# Substitutions in an antibody Fv against a C-type lysozyme inhibitor domain-containing protein

The target was a C-type lysozyme inhibitor domain-containing protein from Rhodobacterales.

Target sequence: MRVLAGSAAALCLLAAEPAAAKDWQSARYACERGVEIPVVYVNGVEPAIAILSVEGALVTLEVERSGSGARYGWPSDGSHYIWWSKGDTAQLFWRDGATGEETVIYSDCKEKQG

Starting Fv, with VH and VL each numbered sequentially: VH: EVQLVESGAEVKKPGSSVKVSCKASGDTSSISLFSWVRQAPGQGLEWMGGILHVIGTANYAQKFQGRVTITADESTSTAYMELSSLRSEDTAVYYCARGSRKEGIVVDFHAAMDVWGQGTTVTVSS VL: QSALTQPASVSGSLGQSVTISCTGSSSNIGGGNFVSWYQQHPGKAPNLMIYDTNRHSGVSNRFSGSKSGNTASLTISGLQAEDEADYYCSSSASPFTAVFGGGTKLTVL

Co-folded model of the target and the binder:
């Protein structure tokens, strides 16, 4: 905020400093077998990414085209995770690089509410 | 803009633990990885580990596996490093440092530690 | 002991150029890994100078970074007295981890 002191007062025009736009949001998902997957979605980059904690390791995935929800994978021919969210639910897959086959690791992940 | 403020100097006995805090202030709109780097007197820099604070997952250098625990509190923008089973060789300055994504770096958040704390001196002596 | 090898010391005269090397492997430099350079004056925290081949904000254009094969290099031209410091390279062999080189003491003659 800037106060317009034009003539009489201490300075500062009313123009608020531009708030730095937050380019990320986080969620935690409860999955099968008591597993929790924390996720950070980073939308201020191109392509948008998701960072997951899977079995104590951080994994970065990039958004991909999908017919529904938000699908995150990796743009290589190798094997990698796929994270697919729809509303407050999500699934974790493993893509085999040799065959292209996607195997479900967690089929029933539910976003935990505050 | 962004500043990292570490907790004060510590004097510890062998066998005890120390927990150093690192509070980030200023613009936190970009996601960051917080690292701990130590430097013994007259020695080089040694990366101990880092945490992606919004997730709470930490990675550690193999040398420190089992003795160091790095945690974070997103609500206060504070990271913590706890080093257990202290020995005289752990006498060092302990820095926290912020790595954030730079243009052209998609997956390596700590490649550029661009903000450093002032350092916390930990002295381990009997 | 570090996976990144730096010379222990280098020296140069005022006004001349010096290059500090940082040699690793295909897994931590040669695979396109980001390599960063830090300057540290006695009693001070390290200061980021170069991230990969880009100068950090406010860093003099006398500092430049390059990378070829498994070796990264920091070149300082037009040496000045204040350039006398310790210099560290850093890279990441895997996401979300880092390693520092052993450091190089630069003496300005």
């Amino acid at each position: 905020m800037r106060v317009l002191a034009g003539s009489a007062a201490a300075l500062c025009l009313l123009a608020a400093e531009p708030a730095a736009a937050k380019d990320w949001q986080s969620a935690r998902y409860a999955c099968e077998r008591g597993v929790e997957i924390p996720v950070v979605y980073v939308n201020g980059v191109e392509p948008a990414i998701a960072i997951l904690s899977v079995e104590g390791a951080l994994v970065t995935l990039e958004v991909e085209r999908s017919g529904s929800g938000a699908r995150y994978g990796w743009p290589s021919d190798g094997s990698h995770y796929i994270w697919w969210s729809k509303g407050d639910t999500a699934q974790l897959f493993w893509r085999d690089g040799a065959t292209g086959e996607e195997t479900v690791i967690y089929s029933d992940c539910k976003e935990k509410q505050g | 803009e962004v500043q990292l403020v570490e907790s004060g100097a510590e004097v510890k006995k062998p066998g005890s633990s120390v927990k150093v805090s690192c509070k980030a202030s200023g613009d936190t709109s970009s996601i960051s990885l917080f690292s701990w780097v130590r430097q013994a007197p007259g020695q080089g820099l040694e990366w101990m580990g880092g945490i992606l604070h919004v997730i709470g997952t930490a990675n550690y250098a193999q040398k420190f596996q089992g003795r160091v625990t790095i945690t974070a509190d997103e609500s206060t923008s504070t990271a913590y490093m706890e080093l257990s089973s202290l020995r005289s060789e752990d006498t060092a300055v302990y820095y926290c440092a912020r790595g954030s994504r730079k243009e052209g770096i998609v997956v390596d958040f700590h490649a550029a530690m661009d903000v450093w704390g002032q350092g916390t001196t930990v002295t381990v002596s009997s | 002991q570090s996976a990144l090898t730096q010379p222990a010391s280098v020296s140069g005269s005022l006004g001349q150029s010096v290059t500090i090397s940082c040699t690793g492997s295909s897994s931590n430099i040669g695979g396109g890994n980001f390599v960063s350079w830090y300057q540290q004056h006695p009693g001070k925290a390290p200061n980021l100078m170069i991230y990969d081949t880009n100068r950090h904000s406010g860093v003099s254009n006398r500092f430049s970074g390059s990378k070829s094969g498994n070796t990264a290099s920091l070149t300082i031209s037009g040496l000045q007295a204040e350039d006398e410091a310790d210099y560290y390279c850093s890279s990441s062999a895997s996401p979300f981890t880092a390693v520092f080189g052993g450091g190089t003491k630069l003496t300005v003659l």

All structures and changes in binding described here were predicted by computation, and none was confirmed by measurement.

Variant 1. VH I55M+T57E+F109L was predicted to impair binding, so the starting design remained the parent. In the parent, VH Ile55 lay against target Pro38, Val39, Val40, Ile51 and Leu58 and made a backbone hydrogen bond to Arg28. VH Thr57 hydrogen-bonded to target Ser53, and VH Phe109 rested on target Ile51. The variant could not be placed reliably, leaving its contacts unknown. A flexible methionine, a charged glutamate and a smaller leucine could each have disturbed this largely nonpolar fit, and their effects could not be separated.

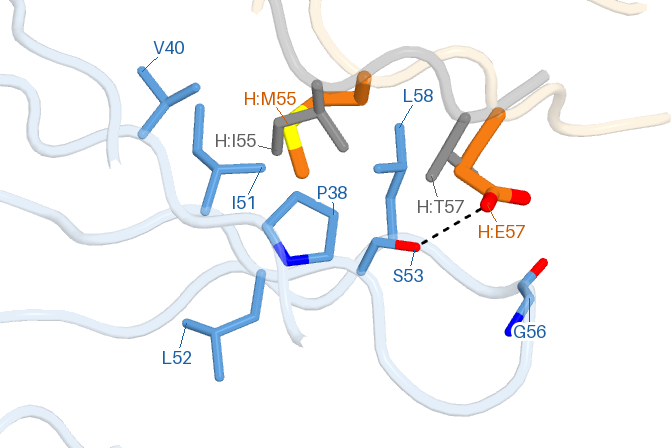
VH I55M+T57E is shown with target residues including Pro38, Val40, Ile51, Ser53 and Leu58, with old side chains gray, new ones orange and the target's residues blue. In every panel, a dashed line is a polar contact in that particular model; the description keeps to bonds found in a majority of the models.

Variant 2. VH R101K left predicted affinity about the same, and the parent was kept. VH Arg101, in CDR-H3, touched target Val45, and lysine did likewise. Both residues carry a positive charge at the end of a hydrocarbon stem. Valine offers no partner for a charge, so the stem probably supplied the useful contact in each case.

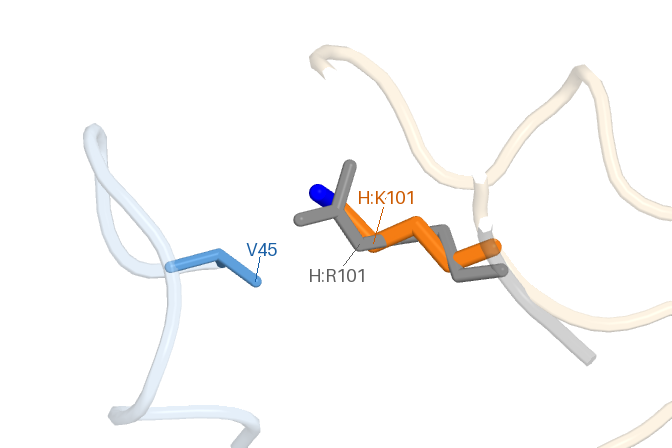
VH R101K is shown beside target Val45.

Variant 3. VH L52G was computed to be strongly unfavorable and was dropped. VH Leu52, in CDR-H2, had sat against Ile51 and Leu58, nonpolar residues on the target's strands, whereas the glycine variant had no dependable binding geometry. Glycine removes the side chain and loosens the backbone, so the substitution probably uncovered this patch and may also have made the loop less ordered.

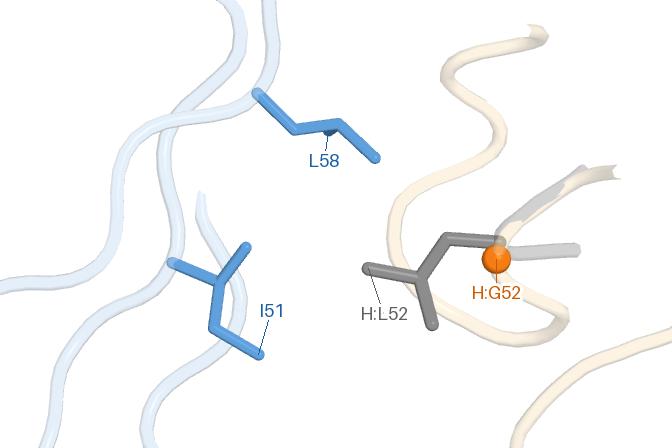
VH L52G is overlaid on the parent's pose, with target Ile51 and Leu58.

Variant 4. With VH I55F + VL F96R, predicted affinity decreased sharply, and neither substitution was kept. VH Ile55 and VL Phe96, the latter in CDR-L3, had both contacted target Ile51 and Leu58. The modelled complex of the variant was too uncertain to interpret. A rigid ring may have crowded the site at VH position 55, and arginine would have brought a charge toward hydrocarbon surface. Either or both could have caused the loss.

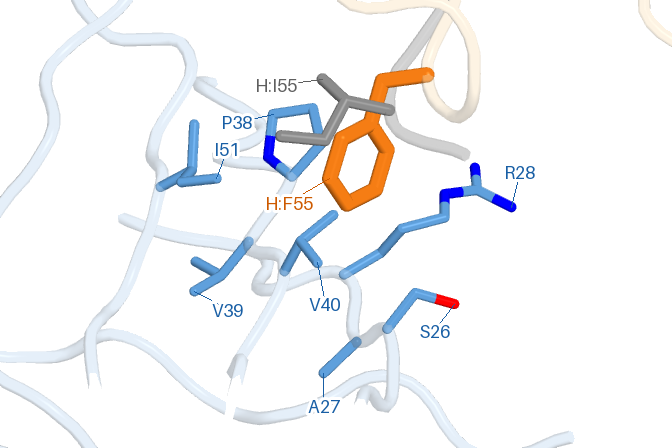
VH I55F is shown with target residues including Arg28, Pro38, Val39, Val40 and Ile51.

Variant 5. VH V54L came out far behind in the prediction, leaving the parent unchanged. VH Val54 had fitted against target Trp24 and Val40, and no trustworthy placement emerged with leucine. Leucine is just as nonpolar, but it is one carbon larger and branches farther from the backbone. The result suggested a snug site where shape mattered enough to make even a conservative substitution costly.

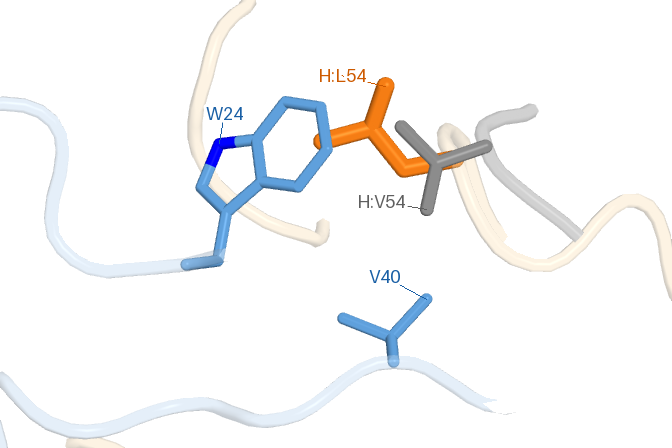
VH V54L is superimposed on the parent's pose, next to target Trp24 and Val40.

Variant 6. VH I55D made the Fv much less likely to bind, by the model, and was discarded. VH Ile55 had occupied the nonpolar surface around target Pro38, Val40 and Ile51, while the position of the aspartate could not be established. Burying a carboxylate strips away its water, and nonpolar neighbors give little in return, which was the likely penalty. Target Arg28 was nearby, but the parent's bond to it involved the backbone and was no evidence that an acidic side chain would suit the site.

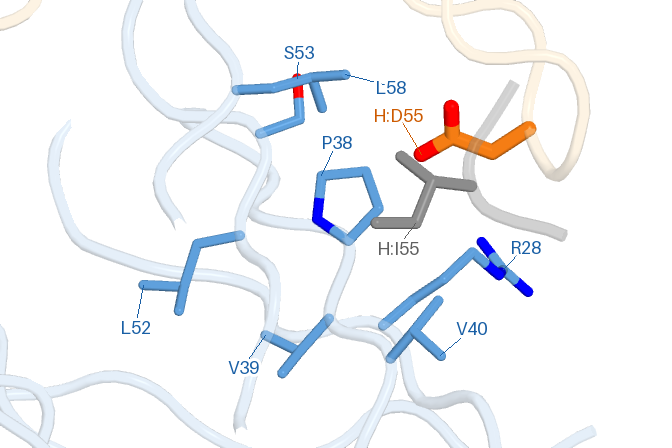
VH I55D is shown among target residues including Arg28, Pro38, Val40, Ser53 and Leu58.

Variant 7. VH R101I was predicted to improve binding, and this variant became the parent. Where VH Arg101 had touched Val45 in a target loop, Ile101 lay against Val42 on a target strand. A compact, uncharged side chain plausibly matched these valines better. That reading also fitted the neutral result with lysine, which had kept both the charge and the flexibility.

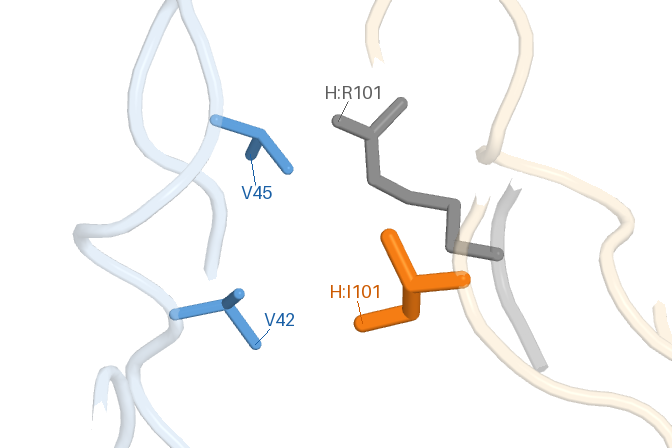
VH R101I is shown with target Val42 and Val45.

Variant 8. VH I55L+V106I+H110L came out ahead in the prediction, and all three substitutions were carried forward. VH Leu55 kept the backbone hydrogen bond to target Arg28 and the contacts with Pro38, Val39, Val40 and Ile51, but lost the one with Leu58. VH positions 106 and 110 made no consistent contact with the target before or after. Leucine evidently fitted at position 55, yet the contacts did not explain the gain, and no single substitution could be credited.

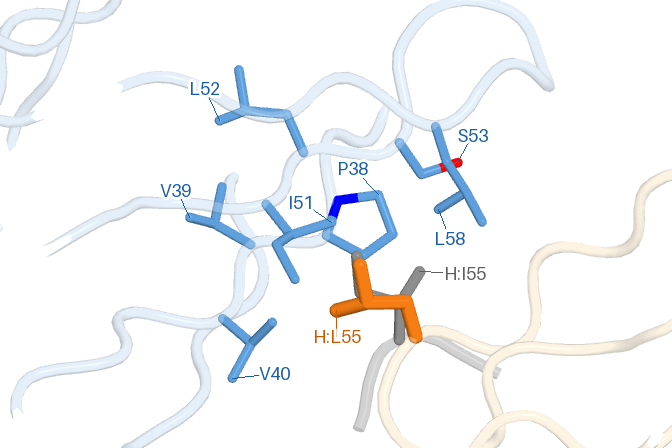
VH I55L is shown with target residues including Pro38, Val39, Val40, Ile51 and Leu58.

Variant 9. VH L55V+N59R was predicted to impair binding severely, so the parent stood. VH Val55 still reached target Pro38 and Val40, but it exchanged Val39 and Ile51 for Ser53 and Leu58 and lost the backbone bond to Arg28. VH Asn59 had grazed target Gly56 and Leu58, whereas Arg59 found no lasting partner. Valine may have been too short to fill the site, although the arginine could also have contributed.

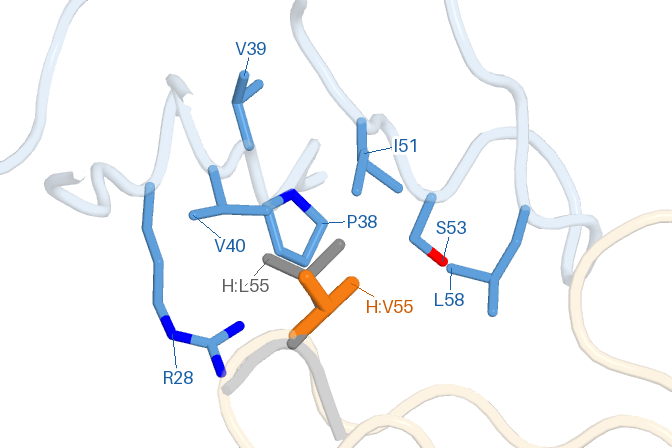
VH L55V is shown with target Arg28, Pro38, Val39, Val40, Ile51, Ser53 and Leu58.

Variant 10. With VH L33F, predicted affinity increased, giving a new parent. VH Leu33, in CDR-H1, had made no persistent contact with the target, and Phe33 only brushed target Leu58. Elsewhere, VH Phe109 regained the contact with target Ile51 that it had made in the starting design. Because the direct contact was so light, the larger ring may have acted mainly by supporting neighboring binder residues.

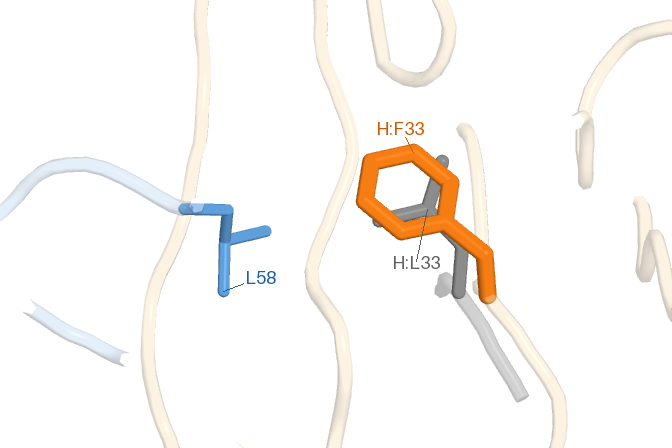
VH L33F is shown near target Leu58.

Variant 11. VH L55Y was computed to be highly unfavorable and was not retained. VH Tyr55 kept target Pro38 and Val40, traded packing against Val39 and Ile51 for Ser53 and Leu58, and hydrogen-bonded to the backbone of Ile51. In addition, VH Ser29 met target Lys22, and VH Ile31 formed a backbone hydrogen bond to target Asp23. These changes suggested that the bulky ring had shifted the Fv on the target. New hydrogen bonds need not repay the loss of a close nonpolar fit.

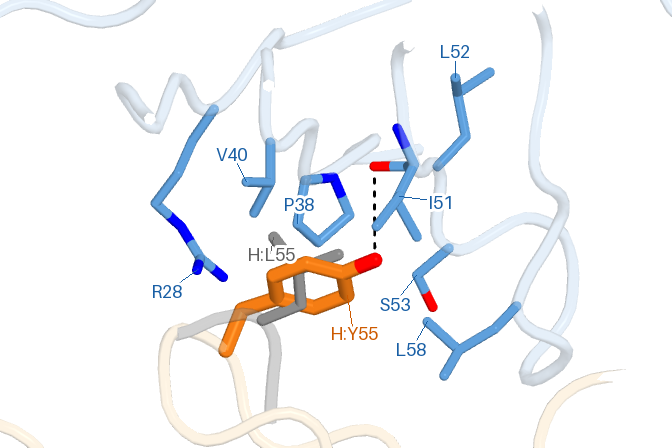
VH L55Y is shown among target residues including Pro38, Val40, Ile51, Ser53 and Leu58.

Variant 12. VH S29M+I101S + VL F96L fell far behind the parent in the prediction and was set aside. VH Met29 preserved the backbone hydrogen bond to target Trp24 and added a contact with Lys22. In this parent, VH Ile101 lightly touched target Val42, Val45 and Ile49, of which Ser101 grazed only Val42. VL Leu96 stayed on target Leu58, as phenylalanine had, and VL Pro95 gained a contact with target Trp74. Reduced nonpolar bulk at VH 101 and VL 96 was a plausible cause, but none of these substitutions was tested alone.

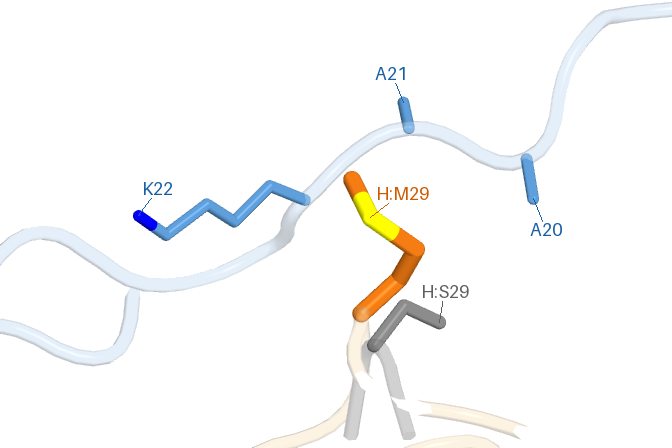
VH S29M is shown with target Ala20, Ala21 and Lys22.

Variant 13. VH H53P+I106V was more likely to bind, by the model, and replaced the parent. Neither histidine nor proline at VH position 53 steadily engaged the target. VH Ile106, which by now lay against target Ile49, gave way to the original valine, which touched target Val45. Proline restricts the backbone and might have steadied CDR-H2 between VH Leu52 and Val54, but the altered CDR-H3 contact could equally have mattered.

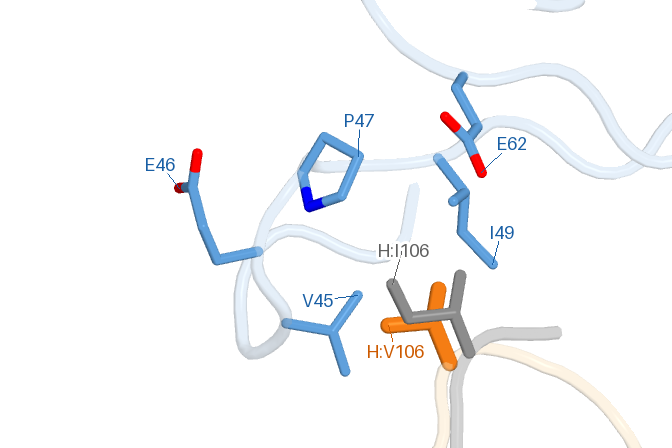
VH I106V is shown with target Val45, Glu46, Pro47, Ile49 and Glu62.

Variant 14. VH L110H was computed to be favorable and was carried forward, restoring the starting residue. Neither side chain held a contact with the target, but VH Val106 now also reached target Ile49. The benefit was therefore probably indirect, perhaps through the shape of CDR-H3. Leucine had entered with variant 8, a reminder that a favorable combination can include a substitution that is later better undone.

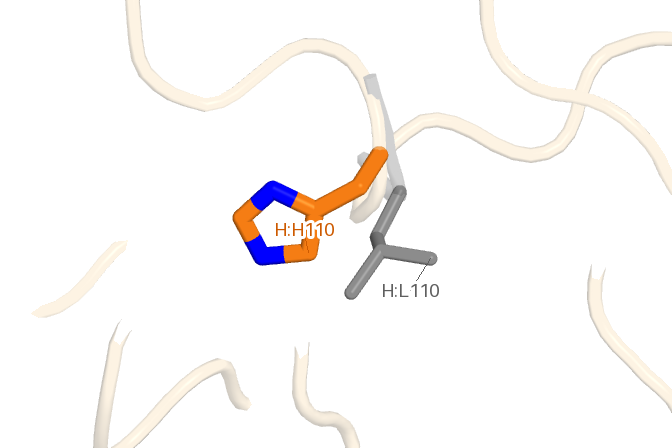
VH L110H is shown with no target residue close enough to be drawn.

Variant 15. VH F33Y made little difference to predicted binding, so phenylalanine stayed. Both rings made only glancing contact with target Leu58, and the added hydroxyl gained no target partner. Together with variant 10, this suggested that the position favored an aromatic ring over leucine but was indifferent to the hydroxyl.

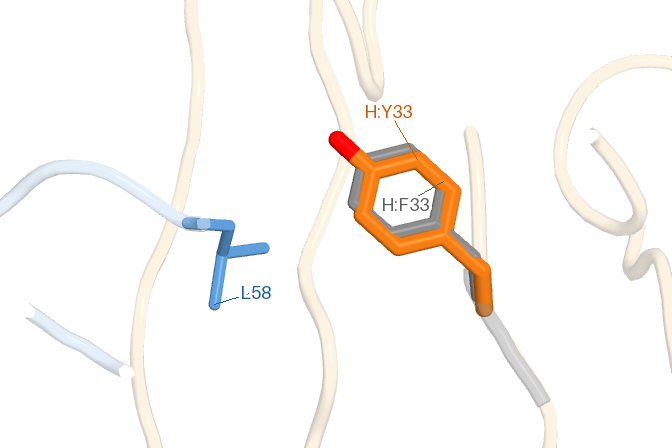
VH F33Y is shown beside target Leu58.

The best design overall was variant 14, which carried VH L33F+H53P+I55L+R101I with VL unchanged. It came out far ahead of the starting design in the prediction, and its interface was modelled with confidence.

Final sequence: VH: EVQLVESGAEVKKPGSSVKVSCKASGDTSSISFFSWVRQAPGQGLEWMGGILPVLGTANYAQKFQGRVTITADESTSTAYMELSSLRSEDTAVYYCARGSIKEGIVVDFHAAMDVWGQGTTVTVSS VL: QSALTQPASVSGSLGQSVTISCTGSSSNIGGGNFVSWYQQHPGKAPNLMIYDTNRHSGVSNRFSGSKSGNTASLTISGLQAEDEADYYCSSSASPFTAVFGGGTKLTVL

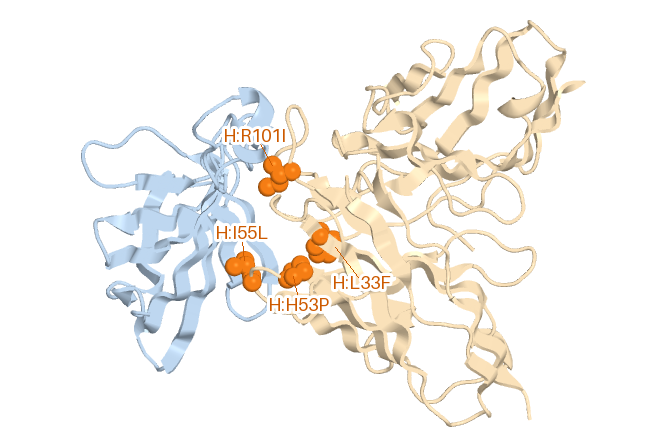
The whole final complex is shown with the target pale blue, the binder pale orange and the side chains that differ from the start as orange spheres.

The predictions favored a binder that covered the target's nonpolar strands with closely fitted hydrophobic side chains. CDR-H2 was central: VH Leu52 lay on target Ile51 and Leu58, VH Val54 on target Trp24 and Val40, and VH Leu55 on target Pro38, Val39, Val40, Ile51 and Leu52. VH position 55 did best with a medium aliphatic residue, leucine or isoleucine. VH Ile31, VH Phe109 and VL Phe96 added cover on the same surface, while hydrogen bonds joined VH Thr57 to target Ser53 and, through the backbone, VH Ser29 to target Trp24.

Around that core, the model preferred isoleucine to a charged residue at VH 101, facing target Val42 and Val45, and an aromatic ring at VH 33. The best design also placed VH Val106 on target Val45 and Ile49, and VH Val107 on target Thr60 and Trp74. Away from direct contact, histidine was favored over leucine at VH 110, whereas VH Pro53 was supported only as part of a pair.

The clearest things to avoid, by the predictions, were removing the side chain at VH 52, enlarging VH 54 to leucine, and placing aspartate or tyrosine at VH 55. Methionine, phenylalanine or valine at VH 55, serine at VH 101, and new charges at VH 57, VH 59 or VL 96 appeared only in unfavorable combinations, so the evidence against each was weaker.